# Fitting a minibinder to a Sel1 repeat protein

A tryptophan, with its broad, flat ring, marked one end of a largely helical site on a Sel1 repeat family protein from Acidithiobacillus. A minibinder of 74 residues lay across this site. All structures and binding effects described here were predicted by computation, and none was measured.

Target sequence: MSSNLITKYSDTEIRGLLYQARKGDATALATLERRARAGHVNAQRYLGVYWFRTKEPERAVACWCAAFPHGCRWSRYYYGKALYLGRGIAQNRFWALRQWRLLSGHPSSVGRLARHALYLYATEITD

Starting binder: MKKEVLEFLDKKMKKAEKKYPKKDVKVVREFLLNNPEVAENMYEQAKESKENGLPDNSLSLIGGLIKLNVGFDK

Predicted starting complex, target first:
């Protein structure tokens, strides 16, 4: 029987790994990748943040698409942003607005941010 | 997983094999089979995009998943 335990990693710890990976710490990046591969949703979210500003933004979109169906609202918001910009995925502003509309009813900071994005950008498409 | 989602995946895997090695596409197919919520989201994106005359982003997503797996398996 396996002795490996799935441990819940704090958001603060994963943000620390992201910070160190951005500074070039290869061990931090490898740890972040391993946790994302194991299915830890917060690791998937922040690994996506890592990849989005690199030359491989397709990895970022893949991370977020793995995360948001499991309830990560921030990953859905970032997926919408990638769609709107056409970064890491073919541009589709209509589908981007759809993602933000799915968030817009939620009383969280990400829901508020989605409502603000809809306010700013929905009129550009209808024009 | 619903039959229509499985049929959708089979079509997209065949299309992805035109661009990527079959080994890499097989890994992504297994990932999607083991993560049905991701597959269902991809299917709904494709279905609604087609109904609205918008681009289907499934191949781009498959490409991103392949890039993640290729780096991890070596």
């Amino acid at each position: 029987m396996s002795s490996n335990l799935i441990t819940k990693y704090s958001d603060t710890e994963i943000r620390g790994l992201l910070y160190q990976a951005r500074k070039g710490d290869a061990t931090a990046l490898a740890t972040l990748e391993r946790r994302a591969r194991a299915g830890h949703v917060n690791a998937q979210r922040y690994l996506g943040v890592y990849w989005f500003r690199t030359k491989e933004p397709e990895r970022a979109v893949a991370c977020w698409c793995a995360a948001f169906p499991h309830g990560c609202r921030w990953s859905r918001y970032y997926y919408g942003k990638a769609l709107y910009l056409g970064r890491g995925i073919a541009q589709n502003r209509f589908w981007a607005l759809r993602q933000w509309r799915l968030l817009s009813g939620h009383p969280s900071s990400v829901g508020r941010l989605a409502r603000h994005a809809l306010y700013l950008y929905a009129t550009e498409i209808t024009d | 997983m619903k039959k229509e989602v499985l049929e959708f995946l089979d079509k997209k895997m065949k299309k992805a094999e035109k661009k990527y090695p079959k080994k890499d596409v097989k890994v992504v197919r297994e990932f999607l089979l083991n993560n049905p919520e991701v597959a269902e989201n991809m299917y709904e994106q494709a279905k609604e995009s087609k109904e609205n005359g918008l681009p289907d982003n499934s191949l781009s997503l498959i490409g991103g998943l392949i890039k993640l797996n290729v780096g991890f398996d070596k």

Each candidate carried several swaps in the binder and was compared with the baseline, the best design up to that point.

## 1. Positions 37, 60 and 65

The first candidate changed E to I at position 37, S to F at 60 and L to V at 65. The old residues had rested on the target's P69, grazed G88 and packed against A62, respectively.

Predicted affinity was far lower, and no reliable complex emerged. A ring may have crowded position 60, or the shorter valine may have fallen short of the target's A62.

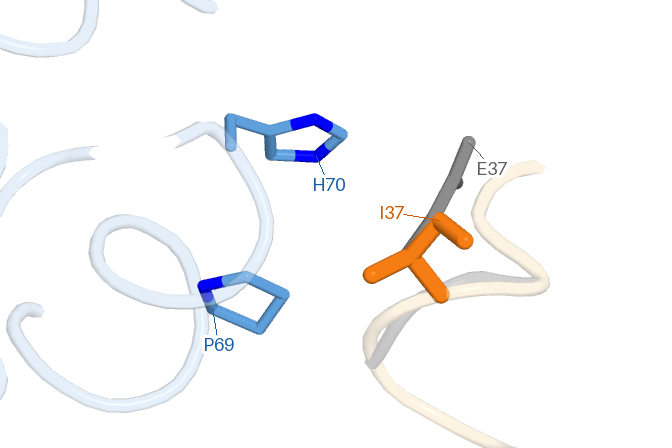
E to I at position 37 near target P69 and H70, overlaid on the earlier pose, with the old side chain gray, the new one orange and target residues blue. Dashes in these pictures mark polar contacts in a single prediction; the discussion ignores those that don't recur across predictions.

## 2. Positions 37, 45, 49 and 68

The swaps were E to L at position 37, Q to F at 45, S to V at 49 and L to E at 68. In that order, the originals had met the target's P69, W95, N92 (lightly) and a patch of R59, A62 and C63.

The set was predicted to be severely damaging, leaving the binder's placement uncertain. Pressing a carboxylate against alanine and cysteine was one plausible cost.

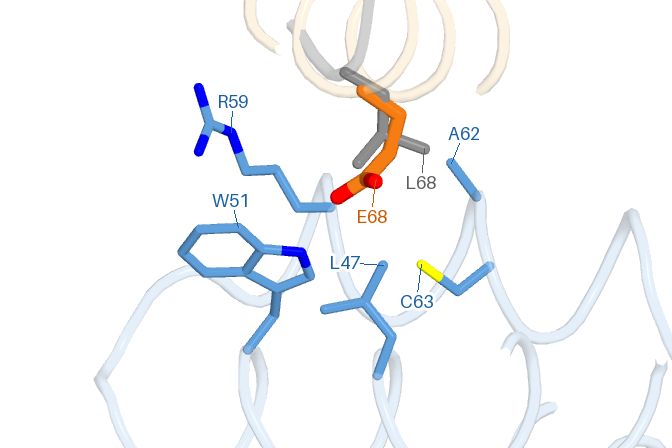
L to E at position 68, with target R59, A62 and C63.

## 3. Positions 64, 68 and 72

L to E at position 68 returned, alongside G to R at 64 and F to K at 72. The glycine had brushed the target's E58 and A62, and the phenylalanine its E33 and R37.

Predicted affinity decreased sharply, again without a dependable pose. Three uncharged residues facing the target had become charged, and shedding their water may have been too costly.

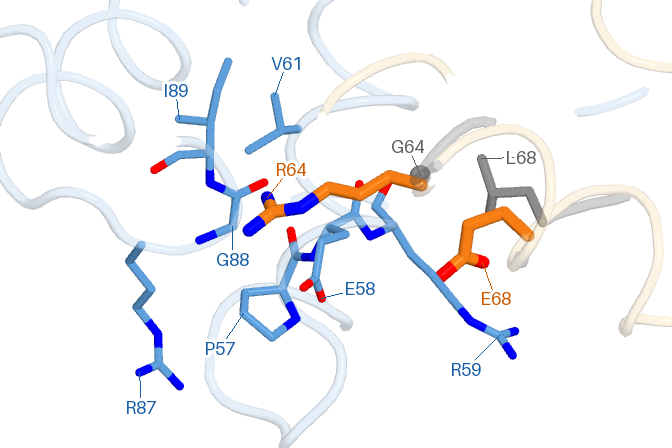
L to E at position 68 and G to R at 64 near target E58, R59 and V61, overlaid on the earlier pose.

## 4. Positions 45, 57 and 69

This candidate changed Q to K at position 45, N to D at 57 and N to L at 69. The glutamine had lain on the target's W95. Binder N57 had touched I89 and A90, hydrogen-bonding to the latter's backbone, while binder N69 had no stable partner.

Predicted affinity was much higher, and this became the baseline. The lysine stayed on W95, the aspartate kept I89 and the hydrogen bond, and the leucine grazed R37. Binder E48 traded a salt bridge with target R98 for a hydrogen bond to N92, and binder L68 reached A36. Lysine's long chain and positive tip can suit an aromatic face, but no single swap could be credited.

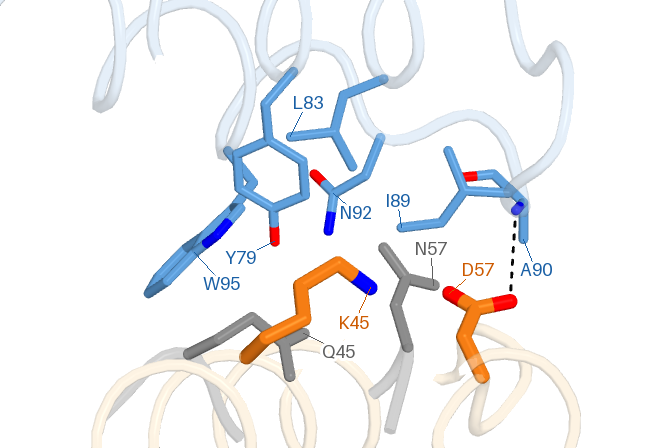
Q to K at position 45 and N to D at 57, with target I89, A90, N92 and W95.

## 5. Positions 37, 61 and 71

Next came E to V at position 37, L to Y at 61 and G to E at 71. The leucine had sat against the target's A62 and C65, and the glycine had skimmed R37.

The combination was predicted to be highly deleterious, with no convincing docked arrangement. Tyrosine may have been too large to fit against the target's helix.

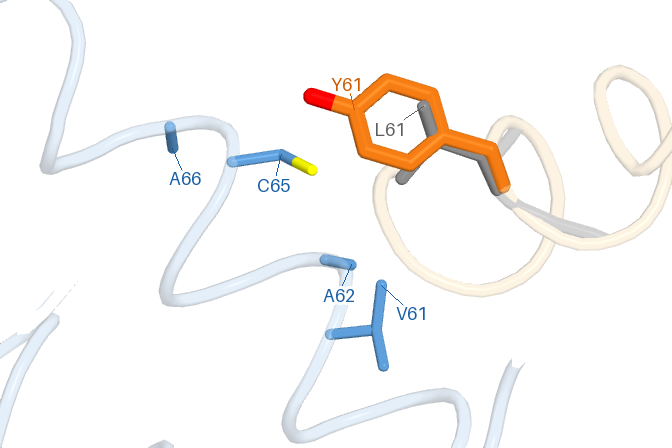
L to Y at position 61 near target A62 and C65, overlaid on the earlier pose.

## 6. Positions 60, 68, 71 and 74

The candidate carried S to L at position 60, L to W at 68, G to Q at 71 and K to R at 74. Binder L68 had packed on the target's A36 and C63. The serine had grazed E58 and G88, the glycine had grazed R37, and the lysine had no lasting contact.

Predicted affinity fell steeply, and the complex could not be modelled with confidence. Enlarging three residues near the target may have held the surfaces apart.

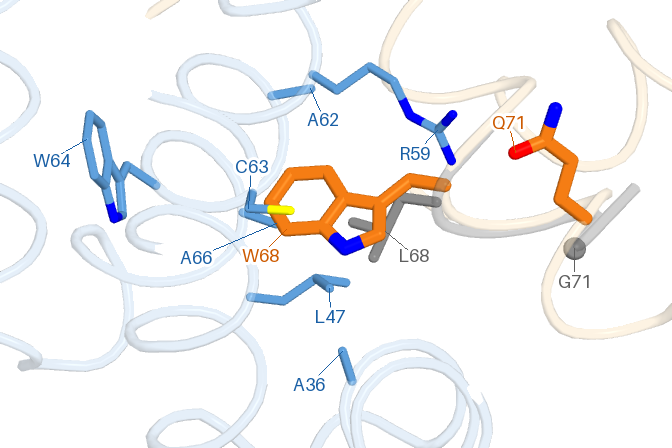
L to W at position 68 and G to Q at 71 near target A36 and C63, overlaid on the earlier pose.

## 7. Positions 41, 61, 65 and 67

The swaps were N to P at position 41, L to K at 61, L to R at 65 and K to E at 67. The asparagine had touched the target's F68 and hydrogen-bonded to Y79, and both leucines had covered A62. The lysine had formed a salt bridge with E56 and leaned on R59.

These changes were predicted to be very harmful. The binder shifted to another pose, where positions 41, 61 and 65 made no persistent contact and its E67 bonded to target R53 and K81. Charging a nonpolar face and putting proline in a helix probably undid the original fit.

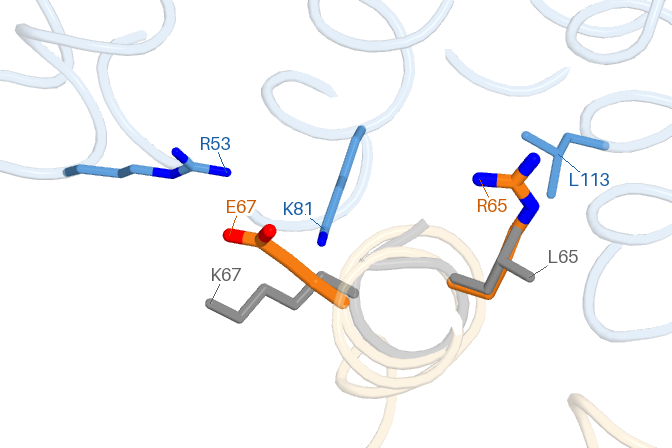
K to E at position 67 and L to R at 65, with target R53 and K81 and the old binder overlaid on the new pose.

## 8. Positions 38, 58 and 67

V to L at position 38 and S to Q at 58 accompanied K to E at 67. The valine had packed on the target's P69, the serine had no regular partner, and the lysine had paired with E56.

Predicted affinity was far lower, and no pose could be trusted. Reversing the charge beside the target's E56 and E58 could have turned attraction into repulsion.

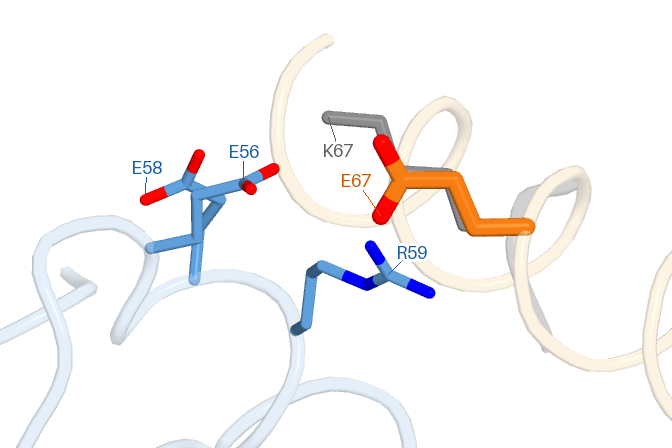
K to E at position 67 near target E56, E58 and R59, overlaid on the earlier pose.

## 9. Positions 48, 54, 61 and 70

This candidate changed E to K at position 48, L to A at 54, L to V at 61 and V to A at 70. The old residues had respectively met the target's N92 and W95, N92 alone, A62 and C65, and, faintly, R37.

A large decrease in affinity was predicted. The binder sat differently, and of the new residues only the valine held a contact, with target E58. Trimming three nonpolar side chains probably removed too much packing surface.

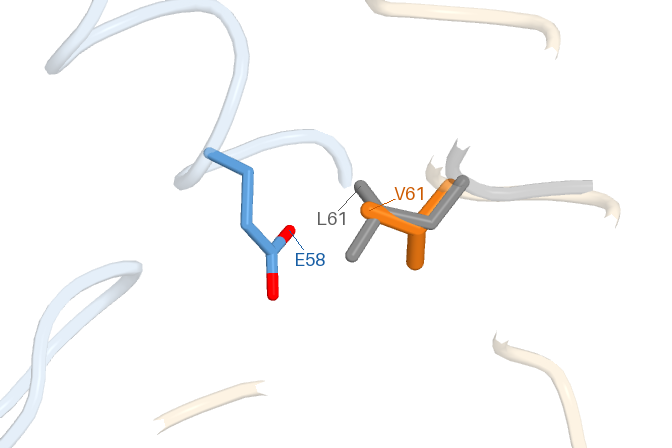
L to V at position 61, with target E58 and the old binder overlaid on the new pose.

## 10. Positions 44 and 71

E to M at position 44 was paired with G to E at 71. The glutamate had lain against the target's W95, and the glycine just within reach of R37.

The pair was predicted to be strongly damaging, and the pose became uncertain. Methionine often suits tryptophan, so the contacts offered little explanation, though the loop at position 71 may have needed glycine's flexibility.

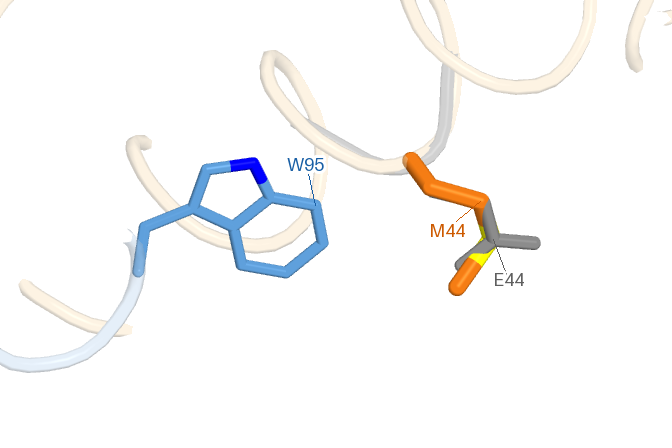
E to M at position 44 near target W95, overlaid on the earlier pose.

## 11. Positions 20, 35 and 57

The swaps were Y to F at position 20, N to H at 35 and D back to N at 57. The tyrosine had no stable target contact. The asparagine had hydrogen-bonded to the target's H70, and the aspartate to the backbone of A90, beside I89.

Predicted affinity dropped greatly, with no credible complex. Asparagine at 57 had made the same bond in the starting design, so the contacts did not explain the loss, unless histidine at 35 disrupted the link to H70.

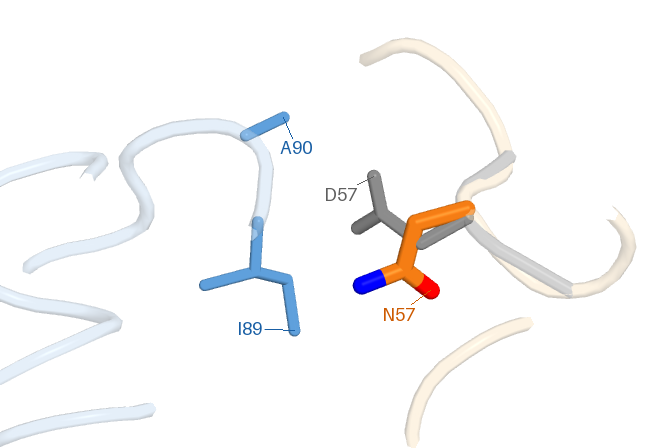
D to N at position 57 near target I89 and A90, overlaid on the earlier pose.

## 12. Positions 38, 68 and 74

Here the candidate changed V to Q at position 38, L to W at 68 and K to L at 74. The valine had touched the target's P69 and the leucine its A36 and C63, while the lysine had no fixed partner.

The outcome was predicted to be highly deleterious, and the binder found no settled placement. As in candidate 6, tryptophan may have overfilled position 68, while glutamine offered P69 a more polar neighbour.

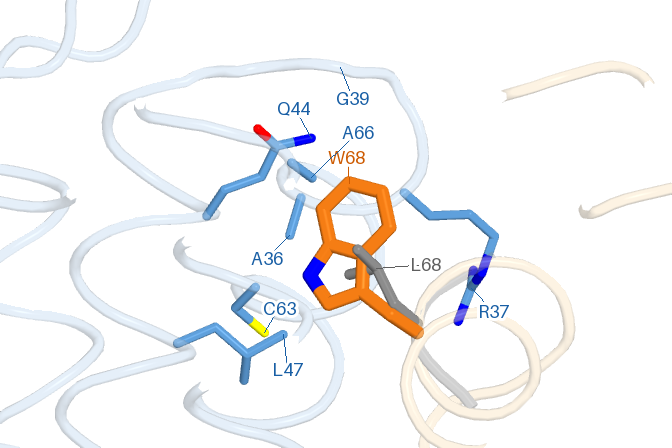
L to W at position 68 near target A36, R37 and C63, overlaid on the earlier pose.

## 13. Positions 41, 44, 54 and 60

The candidate combined N to F at position 41, E to R at 44, L to Y at 54 and S to E at 60. The originals had respectively contacted the target's F68 and Y79, W95, N92, and, lightly, E58 and G88.

Predicted affinity was lower. The phenylalanine packed on F68, Y79 and W95, and the tyrosine on N92 and F94, but positions 44 and 60 disengaged. Binder E48 and K67 gained salt bridges to target R98 and E58, while the hydrogen bonds to Y79 and N92 disappeared, as did binder P55's contact with A90. The added packing apparently did not repay these losses.

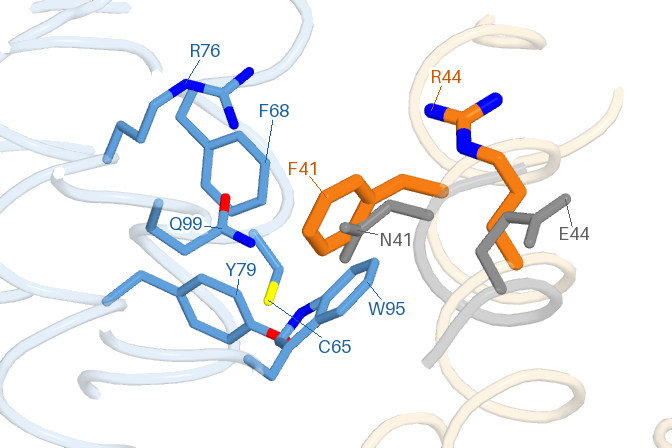
N to F at position 41 and E to R at 44, with target F68, Y79 and W95.

## 14. Positions 12 and 48

The swaps were K to Q at position 12 and E to F at 48. The lysine had no steady contact, whereas the glutamate had hydrogen-bonded to the target's N92 and rested on W95.

The pair was predicted to be beneficial and became the baseline. The phenylalanine packed against target F94, W95 and R98, and the glutamine stayed clear. Binder K67 gained a salt bridge to E58, while binder L54 left N92. A ring among aromatic neighbours was the likelier cause, although it was never tested alone.

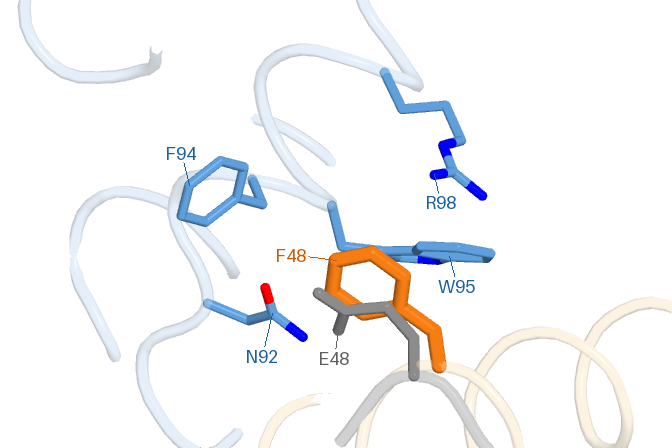
E to F at position 48, with target N92, F94, W95 and R98.

## 15. Positions 31, 40, 52 and 61

This candidate changed F to Y at position 31, E to K at 40, N to K at 52 and L to I at 61. The phenylalanine had grazed the target's A66 and the leucine had packed on A62 and C65. The other two had no persistent partners.

Predicted affinity increased, and all four swaps entered the baseline. The tyrosine still grazed A66, neither lysine engaged, and the isoleucine moved onto target V61. Binder N35 lost its packing against H70. Isoleucine preserved leucine's size and nonpolar character, but the contacts did not clearly account for the gain.

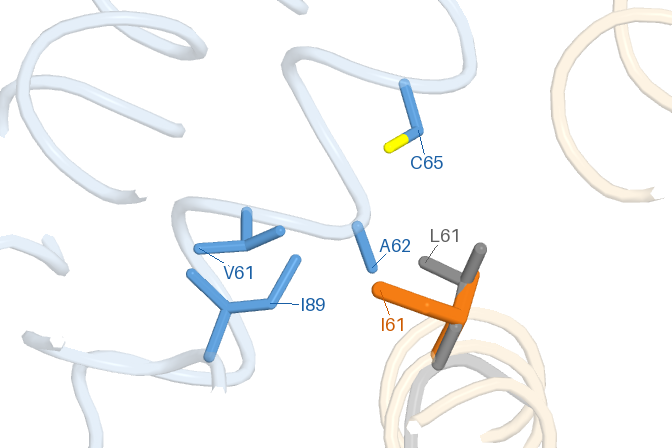
L to I at position 61, with target V61, A62 and C65.

## 16. Positions 41, 45, 68 and 72

The swaps were N to F at position 41, K to H at 45, L to F at 68 and F to K at 72. The old side chains had respectively packed on the target's F68, on N92 and W95, on A36 and C63, and on W51 and R59.

Together they were predicted to be very harmful, despite new contacts. Binder F41 added target Y79 and W95, the histidine hydrogen-bonded to Y79, and binder F68 spread onto R37 and L47. The lysine made only a backbone hydrogen bond to R59, and binder P55 left A90. Losing the ring against W51 may have mattered, as may crowding by the new rings.

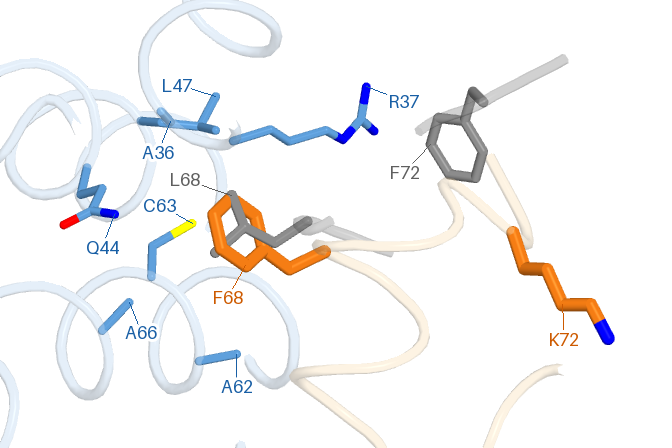
L to F at position 68 and F to K at 72, with target A36, R37, L47 and C63.

## 17. Positions 67 and 68

The candidate changed K to A at position 67 and L to A at 68. The lysine had formed salt bridges with the target's E56 and E58 and leaned on R59. The leucine had packed on A36 and C63, with a backbone hydrogen bond to R37.

Predicted affinity was much lower. Binder A67 kept only R59, and A68 merely brushed R37 and C63. Binder D57 regained its bond to A90 and L69 packed on R37, but these evidently could not replace the lost charge pairing and nonpolar contact.

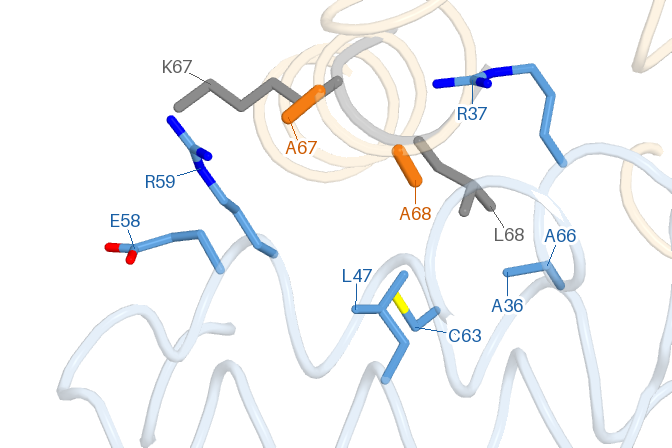
L to A at position 68 and K to A at 67, with target A36, E58, R59 and C63.

## What the target favored

The best design was candidate 15, which also carried the swaps of candidates 4 and 14. Its predicted affinity was far higher than that of the starting binder, and its interface was modelled with confidence.

Final binder: MKKEVLEFLDKQMKKAEKKYPKKDVKVVREYLLNNPEVAKNMYEKAKFSKEKGLPDDSLSIIGGLIKLLVGFDK

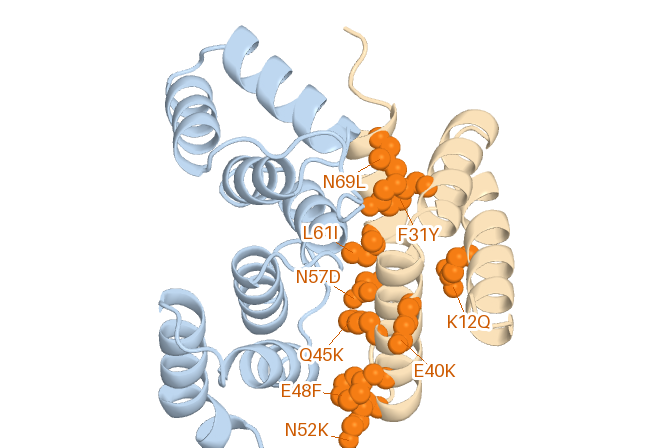
The whole final complex, with the target pale blue, the binder pale orange and side chains that differ from the start as orange spheres.

Because swaps always came in groups, the preferences at single positions remained inferences. Around the target's F94 and W95, the predictions favored an aromatic ring at binder position 48, supported by K45 and E44. They favored modest polar residues at 35, 41 and 57, facing target H70, F68 and I89, and valine at 38 against P69.

Along the binder's fourth helix, the predictions favored medium aliphatic side chains: I61 on target V61, L65 on A62, and L68 on A36 and C63. A positive charge at position 67 complemented target E56 and E58, and a ring at 72 covered W51 and R59.

The changes to avoid, by these predictions, were charging, shrinking or greatly enlarging those aliphatic residues, removing the charge at 67, and adding bulk at 60 or 71. Extra aromatic contacts alone did not ensure higher predicted affinity.